Designing a nanobody against an Onchocerca P4Ha_N protein

The target is a P4Ha_N domain-containing protein from Onchocerca, possibly a single domain of it: MTTDWNKVVKIMRSNSADDIIRNVTRQRAIKRISYPTEEDLSGAVIGLLRLQDTYQMDTKDIAEGKILNSQMRTIALTAGDCFEIGRAAYYANDYYHTVMWMQEARERVEKEVTPTANLEDILEYLAFSLYKQGNLKRALLLTDELYRMSKSFIIEFFFLFFFFLRNNS

The starting nanobody, numbered sequentially along its chain, is: QVQLVESGGGLVRTGGSLRLSCAASGSIFRHRSVKWYRQAPGLQREWIATIYGTGYTKYASSVEGRFTGSRENEETVYLYLNNLEPEDTAVYYCEVYIAFEDRSYWGQGTQVTVSS

Structure prediction before any mutation:
């Protein structure tokens, strides 16, 4: 993607951009609406993330079935398993673990003959979570990669938004 | 603007079948999970199915085996409702969450009514 500062300024001044920026940057006390969900799995994932944080466990080790440097192995996780762990972390606003688990999902999906997760989906969660952590450099790189895959307005907008923030901060 | 539109609802007898559609502008369904919910009068909105970007589909136990979700393309998903029962009477909604916007979009709903 070729970036032009005149294009960035024009897009950032548009009415559509104002609405999107206001929504994304606005800090709210409002929680997401809670509906009866599929989320019995979510509780187990949150427990895993607490153990991971408490014991400083490496995401790759967990995904490979290694427990706390134990000689014993458990069943290795798929990219889909890693994605669901990352997504559960994301919905809990835990962007730190979201990034860890989405990166693991990305690495595993590339090795799977039949993908268990969607790479574009992984990249979108990963890029946004990196933005929420303040890592605009990586968010920008991943959003550029995602744009090359799907070329949607939403993705192009966030590429320009992250580029603007990085170059004017 | 993202807009979702459900369609295909109607009145059917017990044991009947319907196909619901969820259509969106743009290619927002390309890689994203689309969820189906329903809401009967006086009850909370209930999740019933998720159609993942890979095409994999997951169902609530109340509808598993009777409902089938599928992805038609980047703009349309379906929910096939089979062996309908009066308890399936509800307004059916589709939802997509867009992570970059940190926002869910909902359709206006389509009414399904199952008579005895």

All complexes described here are computer models, and every binding outcome is a prediction drawn from them rather than a measurement.

What does H31->P do in the binder's CDR1 loop? Computed binding goes down sharply. The histidine rests against the target's E120 and D121 and hydrogen bonds to E124, while the proline variant has no dependable placement on the target. Proline cannot donate that bond and also restricts the backbone, and either could explain the loss.

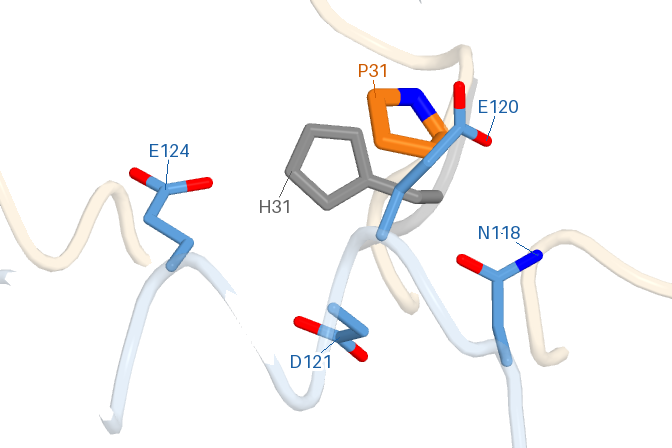
H31->P near target N118, E120, D121 and E124, with the old side chain gray, the new one orange and target residues blue. The close-ups each come from a single predicted structure, whose polar contacts are dashed; some don't hold up in repeat predictions, and the text doesn't count them.

How does F100->H fare in CDR3? The modelled interaction gets much weaker. The phenylalanine sits in a largely hydrophobic pocket formed by the target's E124, A127, F128, T143, L146, I154, I155, F158 and F162, and its backbone hydrogen bonds to E124. With histidine, the model cannot settle on a binding arrangement. A polar ring is probably a poor match for such greasy surroundings.

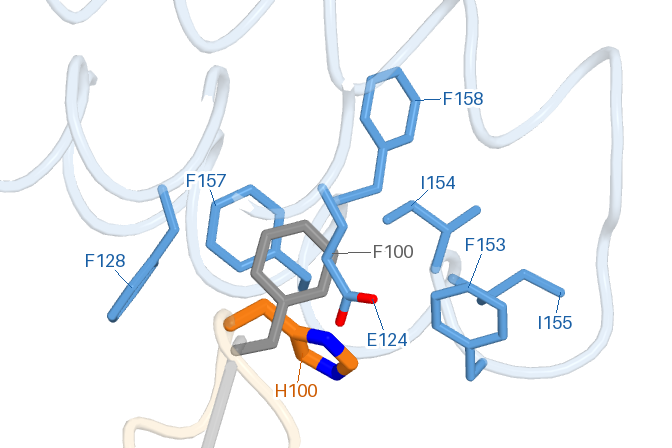
F100->H among target E124, F128, I154, I155 and F158.

What about E101->L, one position along? Predicted binding is stronger, and this design becomes the running best. The glutamate's contact was a backbone hydrogen bond to the target's N23, whereas leucine leans against the target's F158. Swapping a charge for a hydrocarbon at the edge of the hydrophobic pocket plausibly outweighs the loss of that bond and of another, from the binder's A99 backbone to target E124.

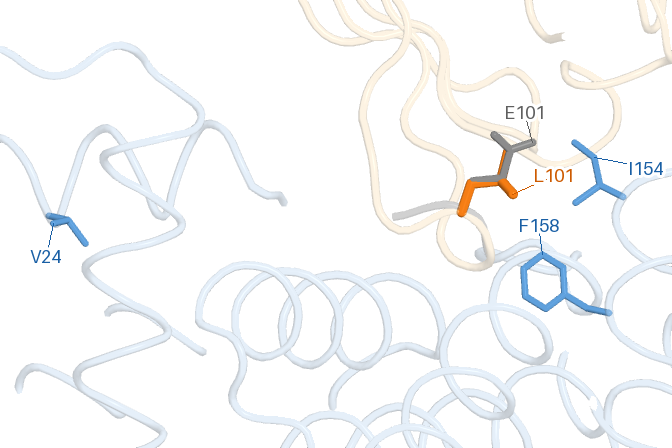
E101->L beside target V24, I154 and F158.

What happens with T54->L in CDR2? Computed binding stays about level, so the replacement is not kept. Threonine touches A117 and N118 in a target loop, and leucine extends that contact to P115 and T116. The binder's A99 also regains its backbone bond to target E124. The added contacts bring no clear benefit, perhaps because this loop offers little shelter for a hydrophobic side chain.

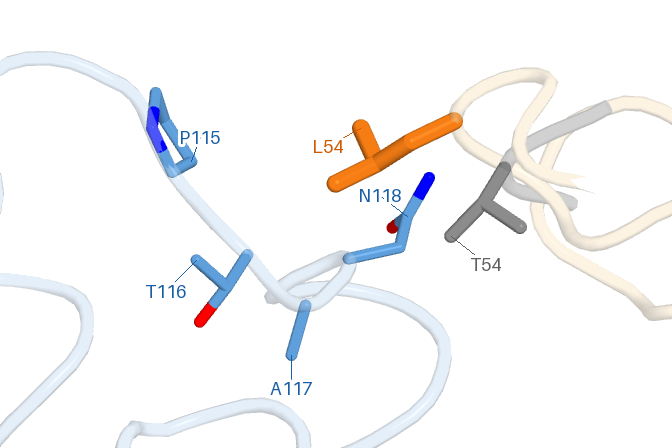
T54->L along target P115, T116, A117 and N118.

How does the binder respond to F100->E? Predicted binding is far weaker than for the running best. The phenylalanine's extensive pocket contacts give way to a complex that cannot be modelled with confidence. Glutamate would bring a negative charge among hydrophobic side chains and near the target's own E124, both of which are likely to be costly.

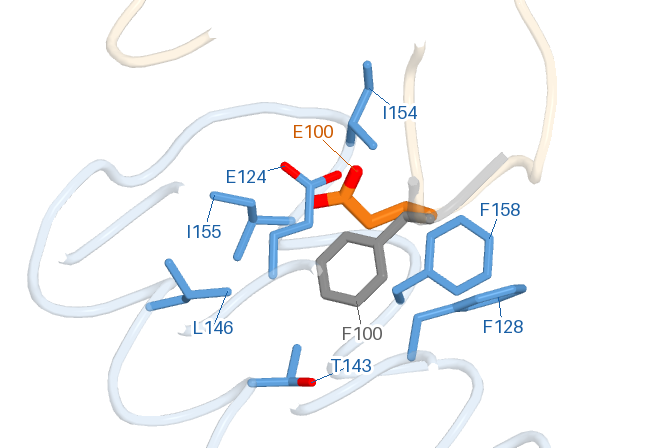
F100->E laid onto the earlier design's pose, with target E124, F128, L146, I154 and F158.

What comes of S33->P in CDR1? The modelled interaction weakens greatly. Serine hydrogen bonds to the target's R87, but proline only grazes the target's D121. The binder's T50 also loses its hydrogen bond to target E38, although the backbone bond from A99 to target E124 returns. Leaving R87 without this polar partner may be the problem, as may stiffening the loop.

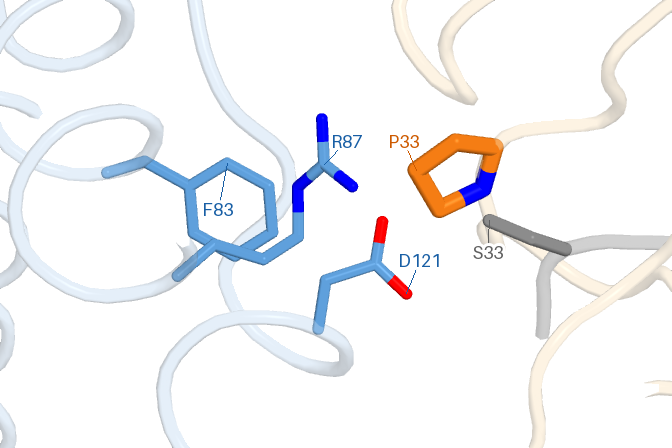
S33->P near target F83, R87 and D121.

Back in CDR3, what is the effect of A99->R? Computed binding drops steeply. Alanine nestles against the target's E124 and Y125 while its backbone hydrogen bonds to Y90, and the arginine variant finds no convincing fit. Although a positive charge might seem suited to E124, the space here is probably too tight for so long a side chain.

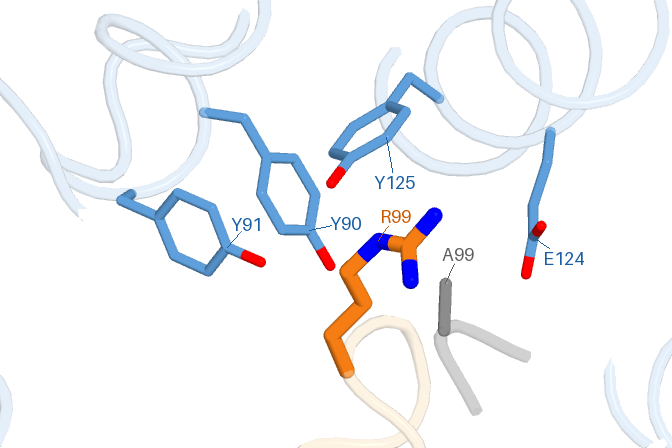
A99->R with target Y90, Y91, E124 and Y125.

And R32->K in the binder's CDR1? Predicted binding is much weaker. The arginine forms a salt bridge with the target's E124, and with lysine the binder's position becomes uncertain. Both residues are positive, so charge alone seems insufficient. Arginine's longer reach and its flat tip, which can donate several hydrogen bonds, may be what this contact needs.

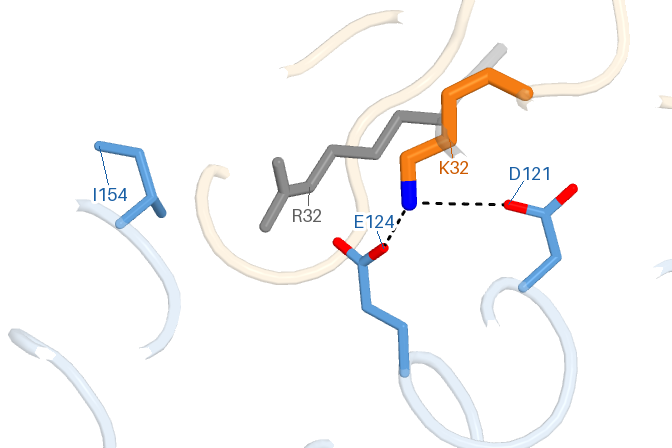
R32->K near target D121, E124 and I154.

Where does F100->L leave the design? The modelled interaction is far weaker, and no trustworthy complex emerges. Leucine is hydrophobic like phenylalanine, so greasiness by itself does not appear to satisfy the pocket. Its branched shape may sit poorly where a flat ring meets the target's F128, F158 and F162.

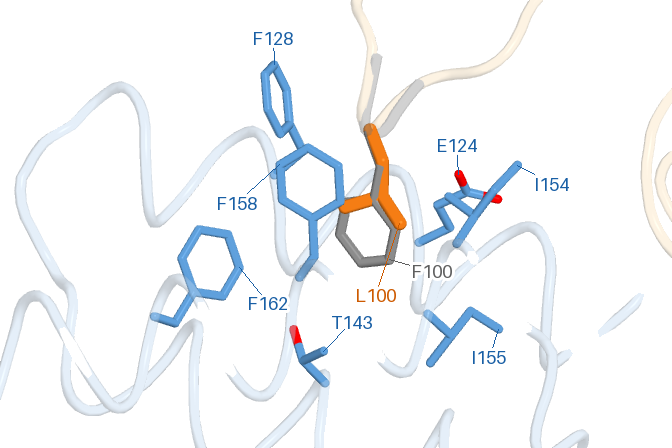
F100->L laid onto the earlier design's pose, with target F128, I154, I155, F158 and F162.

What, then, does F100->A do? Computed binding is essentially unchanged, and the running best keeps its phenylalanine. Alanine preserves the backbone bond to the target's E124 but, of the pocket lining, touches only F128 and F158. The binder shifts: its A99 comes against target Y90, its Y97 loses a hydrogen bond to that residue, and its W47 and D102 part from target T37 and F128, respectively. The contacts do not explain why so large a deletion is tolerated. Possibly a small side chain allows the binder to resettle, while an ill-fitting larger one does not.

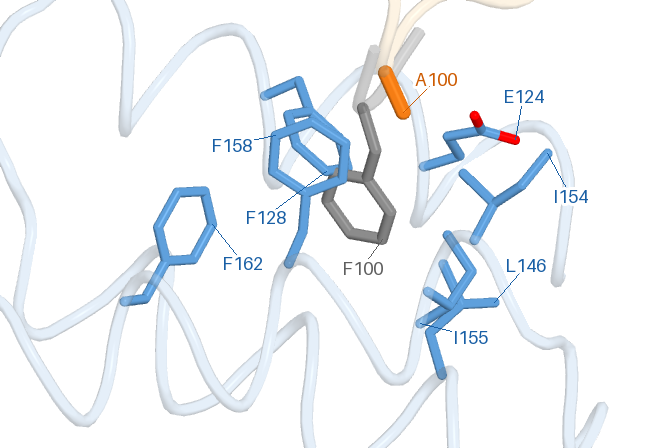
F100->A with target E124, F128, L146, I154, F158 and F162.

How does I98->D turn out in the same loop? Predicted binding falls a long way. Isoleucine makes a hydrophobic contact with the target's I154, and the aspartate variant cannot be placed reliably. The replacement likely forfeits that contact while putting a negative charge near the acidic target residue E124.

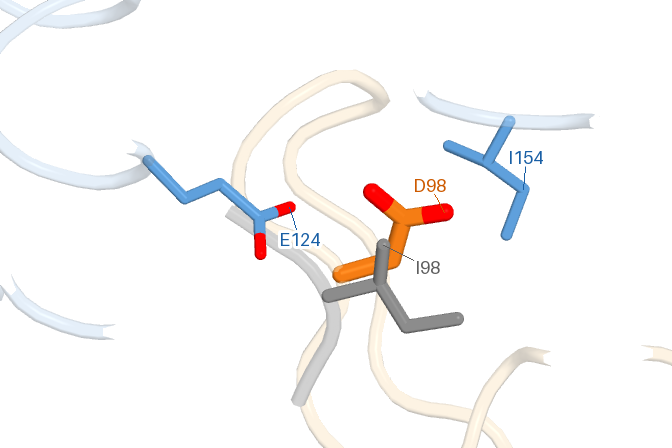
I98->D laid onto the earlier design's pose, with target E124 and I154.

What is the result of H31->K in CDR1? The modelled interaction gets considerably weaker, leaving no well-defined complex. Lysine might look like a natural partner for the target's acidic E120, D121 and E124, yet it fares poorly, as proline does. This suggests that histidine's compact ring and hydrogen-bonding geometry matter more than a positive charge.

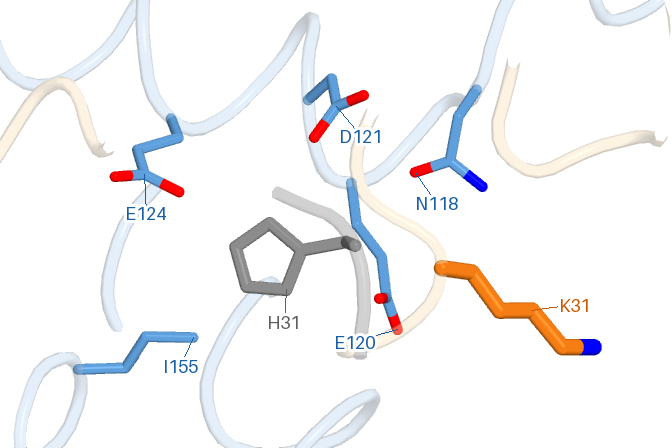
H31->K near target N118, E120, D121 and E124.

What does S33->E bring to that loop? Computed binding goes up, and the replacement joins L101 in the running best. Serine's hydrogen bond to the target's R87 becomes a salt bridge, which probably outweighs the glutamate's closeness to the like-charged target E84. Other contacts rearrange too. The backbones of the binder's G53 and A99 gain hydrogen bonds to target N118 and E124, respectively. Meanwhile its T50 loses the bond to target E38, its Y52 leaves target E84, and its T54 leaves target N118.

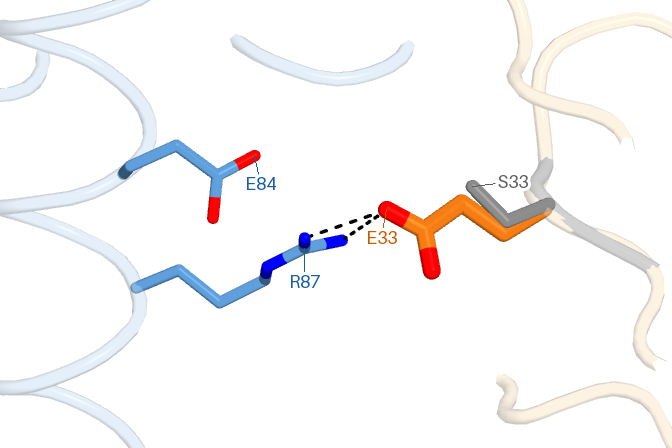
S33->E with target E84 and R87, the old binder laid onto the new pose.

How does Y97->S play out in CDR3? Predicted binding is far weaker. The tyrosine ring lies against the target's Y90, Y91 and Y125, whereas the serine variant yields no credible binding arrangement. Serine retains a hydroxyl but is presumably much too small to stand in for a ring in this aromatic cluster.

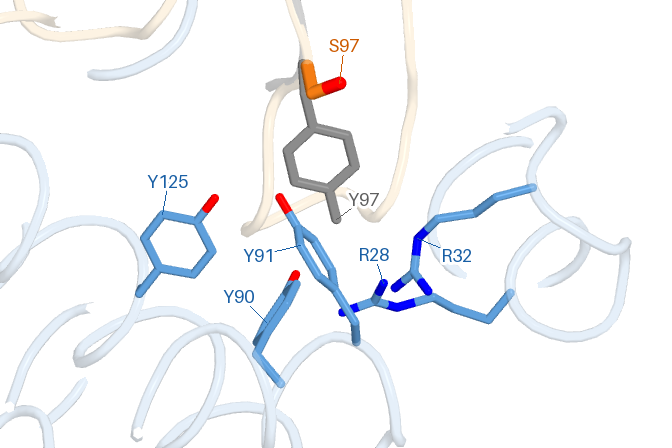
Y97->S laid onto the earlier design's pose, with target R32, Y90, Y91 and Y125.

What follows from F100->N? Computed binding goes down heavily, and the model is unsure where the binder sits. Asparagine gives up the ring that fills the target's pocket and brings an amide with few likely hydrogen-bond partners there. Since alanine is tolerated, an unsuitable side chain seems a better explanation than lost bulk alone.

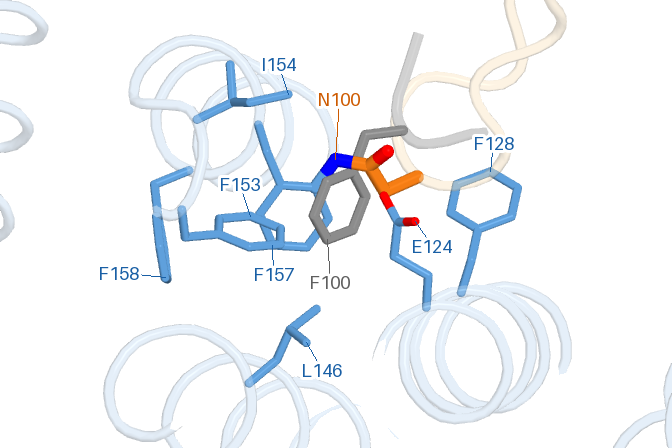
F100->N among target E124, F128, L146, I154 and F158.

What does Y97->F change? The modelled interaction gets stronger, and the running best now carries F97 along with E33 and L101. Phenylalanine meets the same target residues, Y90, Y91 and Y125, so the contacts alone do not account for the gain. In the starting design the tyrosine hydrogen bonds to the target's R32 and Y90, but those bonds are absent by this trial. Removing an unpaired hydroxyl while keeping the ring may therefore make burial easier.

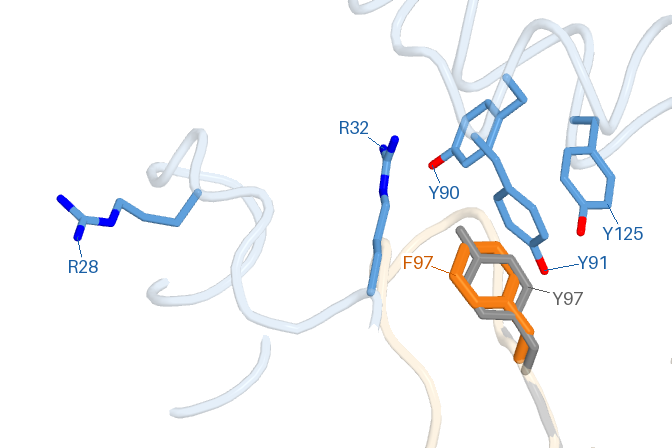
Y97->F beside target R32, Y90, Y91 and Y125.

How does R103->W fare in CDR3? Predicted binding is much weaker, so arginine stays. It hydrogen bonds to the target's N23, while tryptophan merely brushes the target's Q27. The binder's R30 also loses its close fit against target E120 and its bond to the backbone of target M149, and the bond from G53 to target N118 disappears. New contacts from the binder's E33, Y52 and T54 to target R87, E84 and N118, respectively, do not compensate. The bulky ring seems to give up a polar contact and unsettle the wider interface.

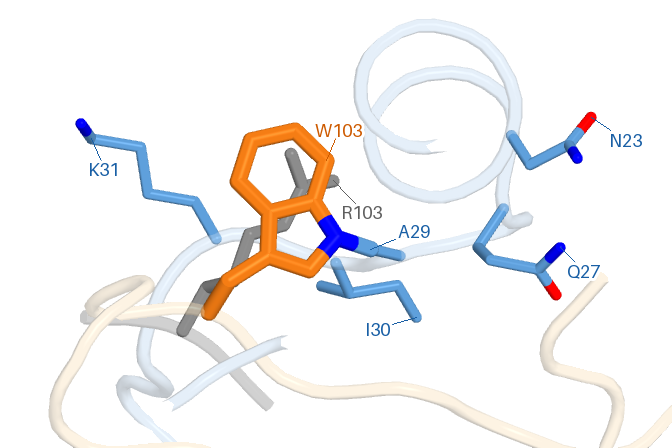
R103->W near target N23, Q27, I30 and K31.

The best design overall combines S33->E, Y97->F and E101->L. Its predicted binding is far stronger than that of the starting nanobody, and its interface is modelled with confidence.

Its sequence is: QVQLVESGGGLVRTGGSLRLSCAASGSIFRHREVKWYRQAPGLQREWIATIYGTGYTKYASSVEGRFTGSRENEETVYLYLNNLEPEDTAVYYCEVFIAFLDRSYWGQGTQVTVSS

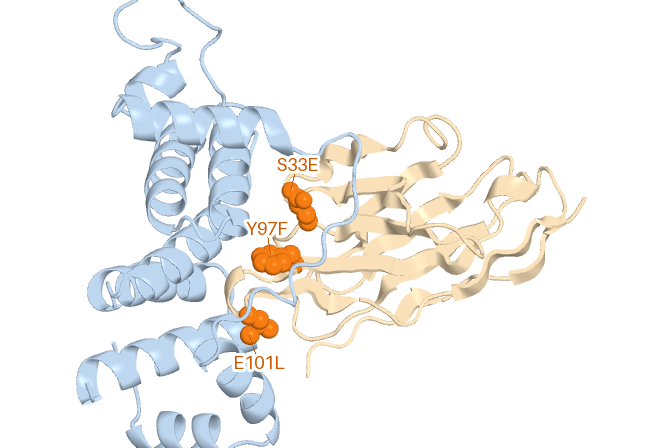
The whole final complex, with the target pale blue, the binder pale orange and the side chains that differ from the start as orange spheres.

For this target, the predictions favor a largely hydrophobic stretch of CDR3. The binder's F97 supplies a ring to the target's Y90, Y91 and Y125, a small A99 fits against target E124 and Y125, and I98 and L101 cover target I154 and F158. F100 fills the pocket between the target's F128 and its F158 and F162. Alanine is tolerated at position 100 with a shifted pose, but histidine, glutamate, asparagine and even leucine are disfavored.

Around that core, the predictions favor specific polar partners. The binder's H31 and R32 engage the acidic helix bearing target E124, E33 pairs with target R87, and R103 bonds to target N23. The binder's R30 and D102 form salt bridges with target E120 and R32, and its framework touches the target loop from Y35 to E38, though none of these binder positions is tested. The models argue against proline at 31 or 33, lysine at 31 or 32, serine at 97, aspartate at 98, arginine at 99 and tryptophan at 103, and they see no advantage in leucine at 54. Matching charge or hydrophobicity appears to be only a start, since the side chain's shape has to suit the site as well.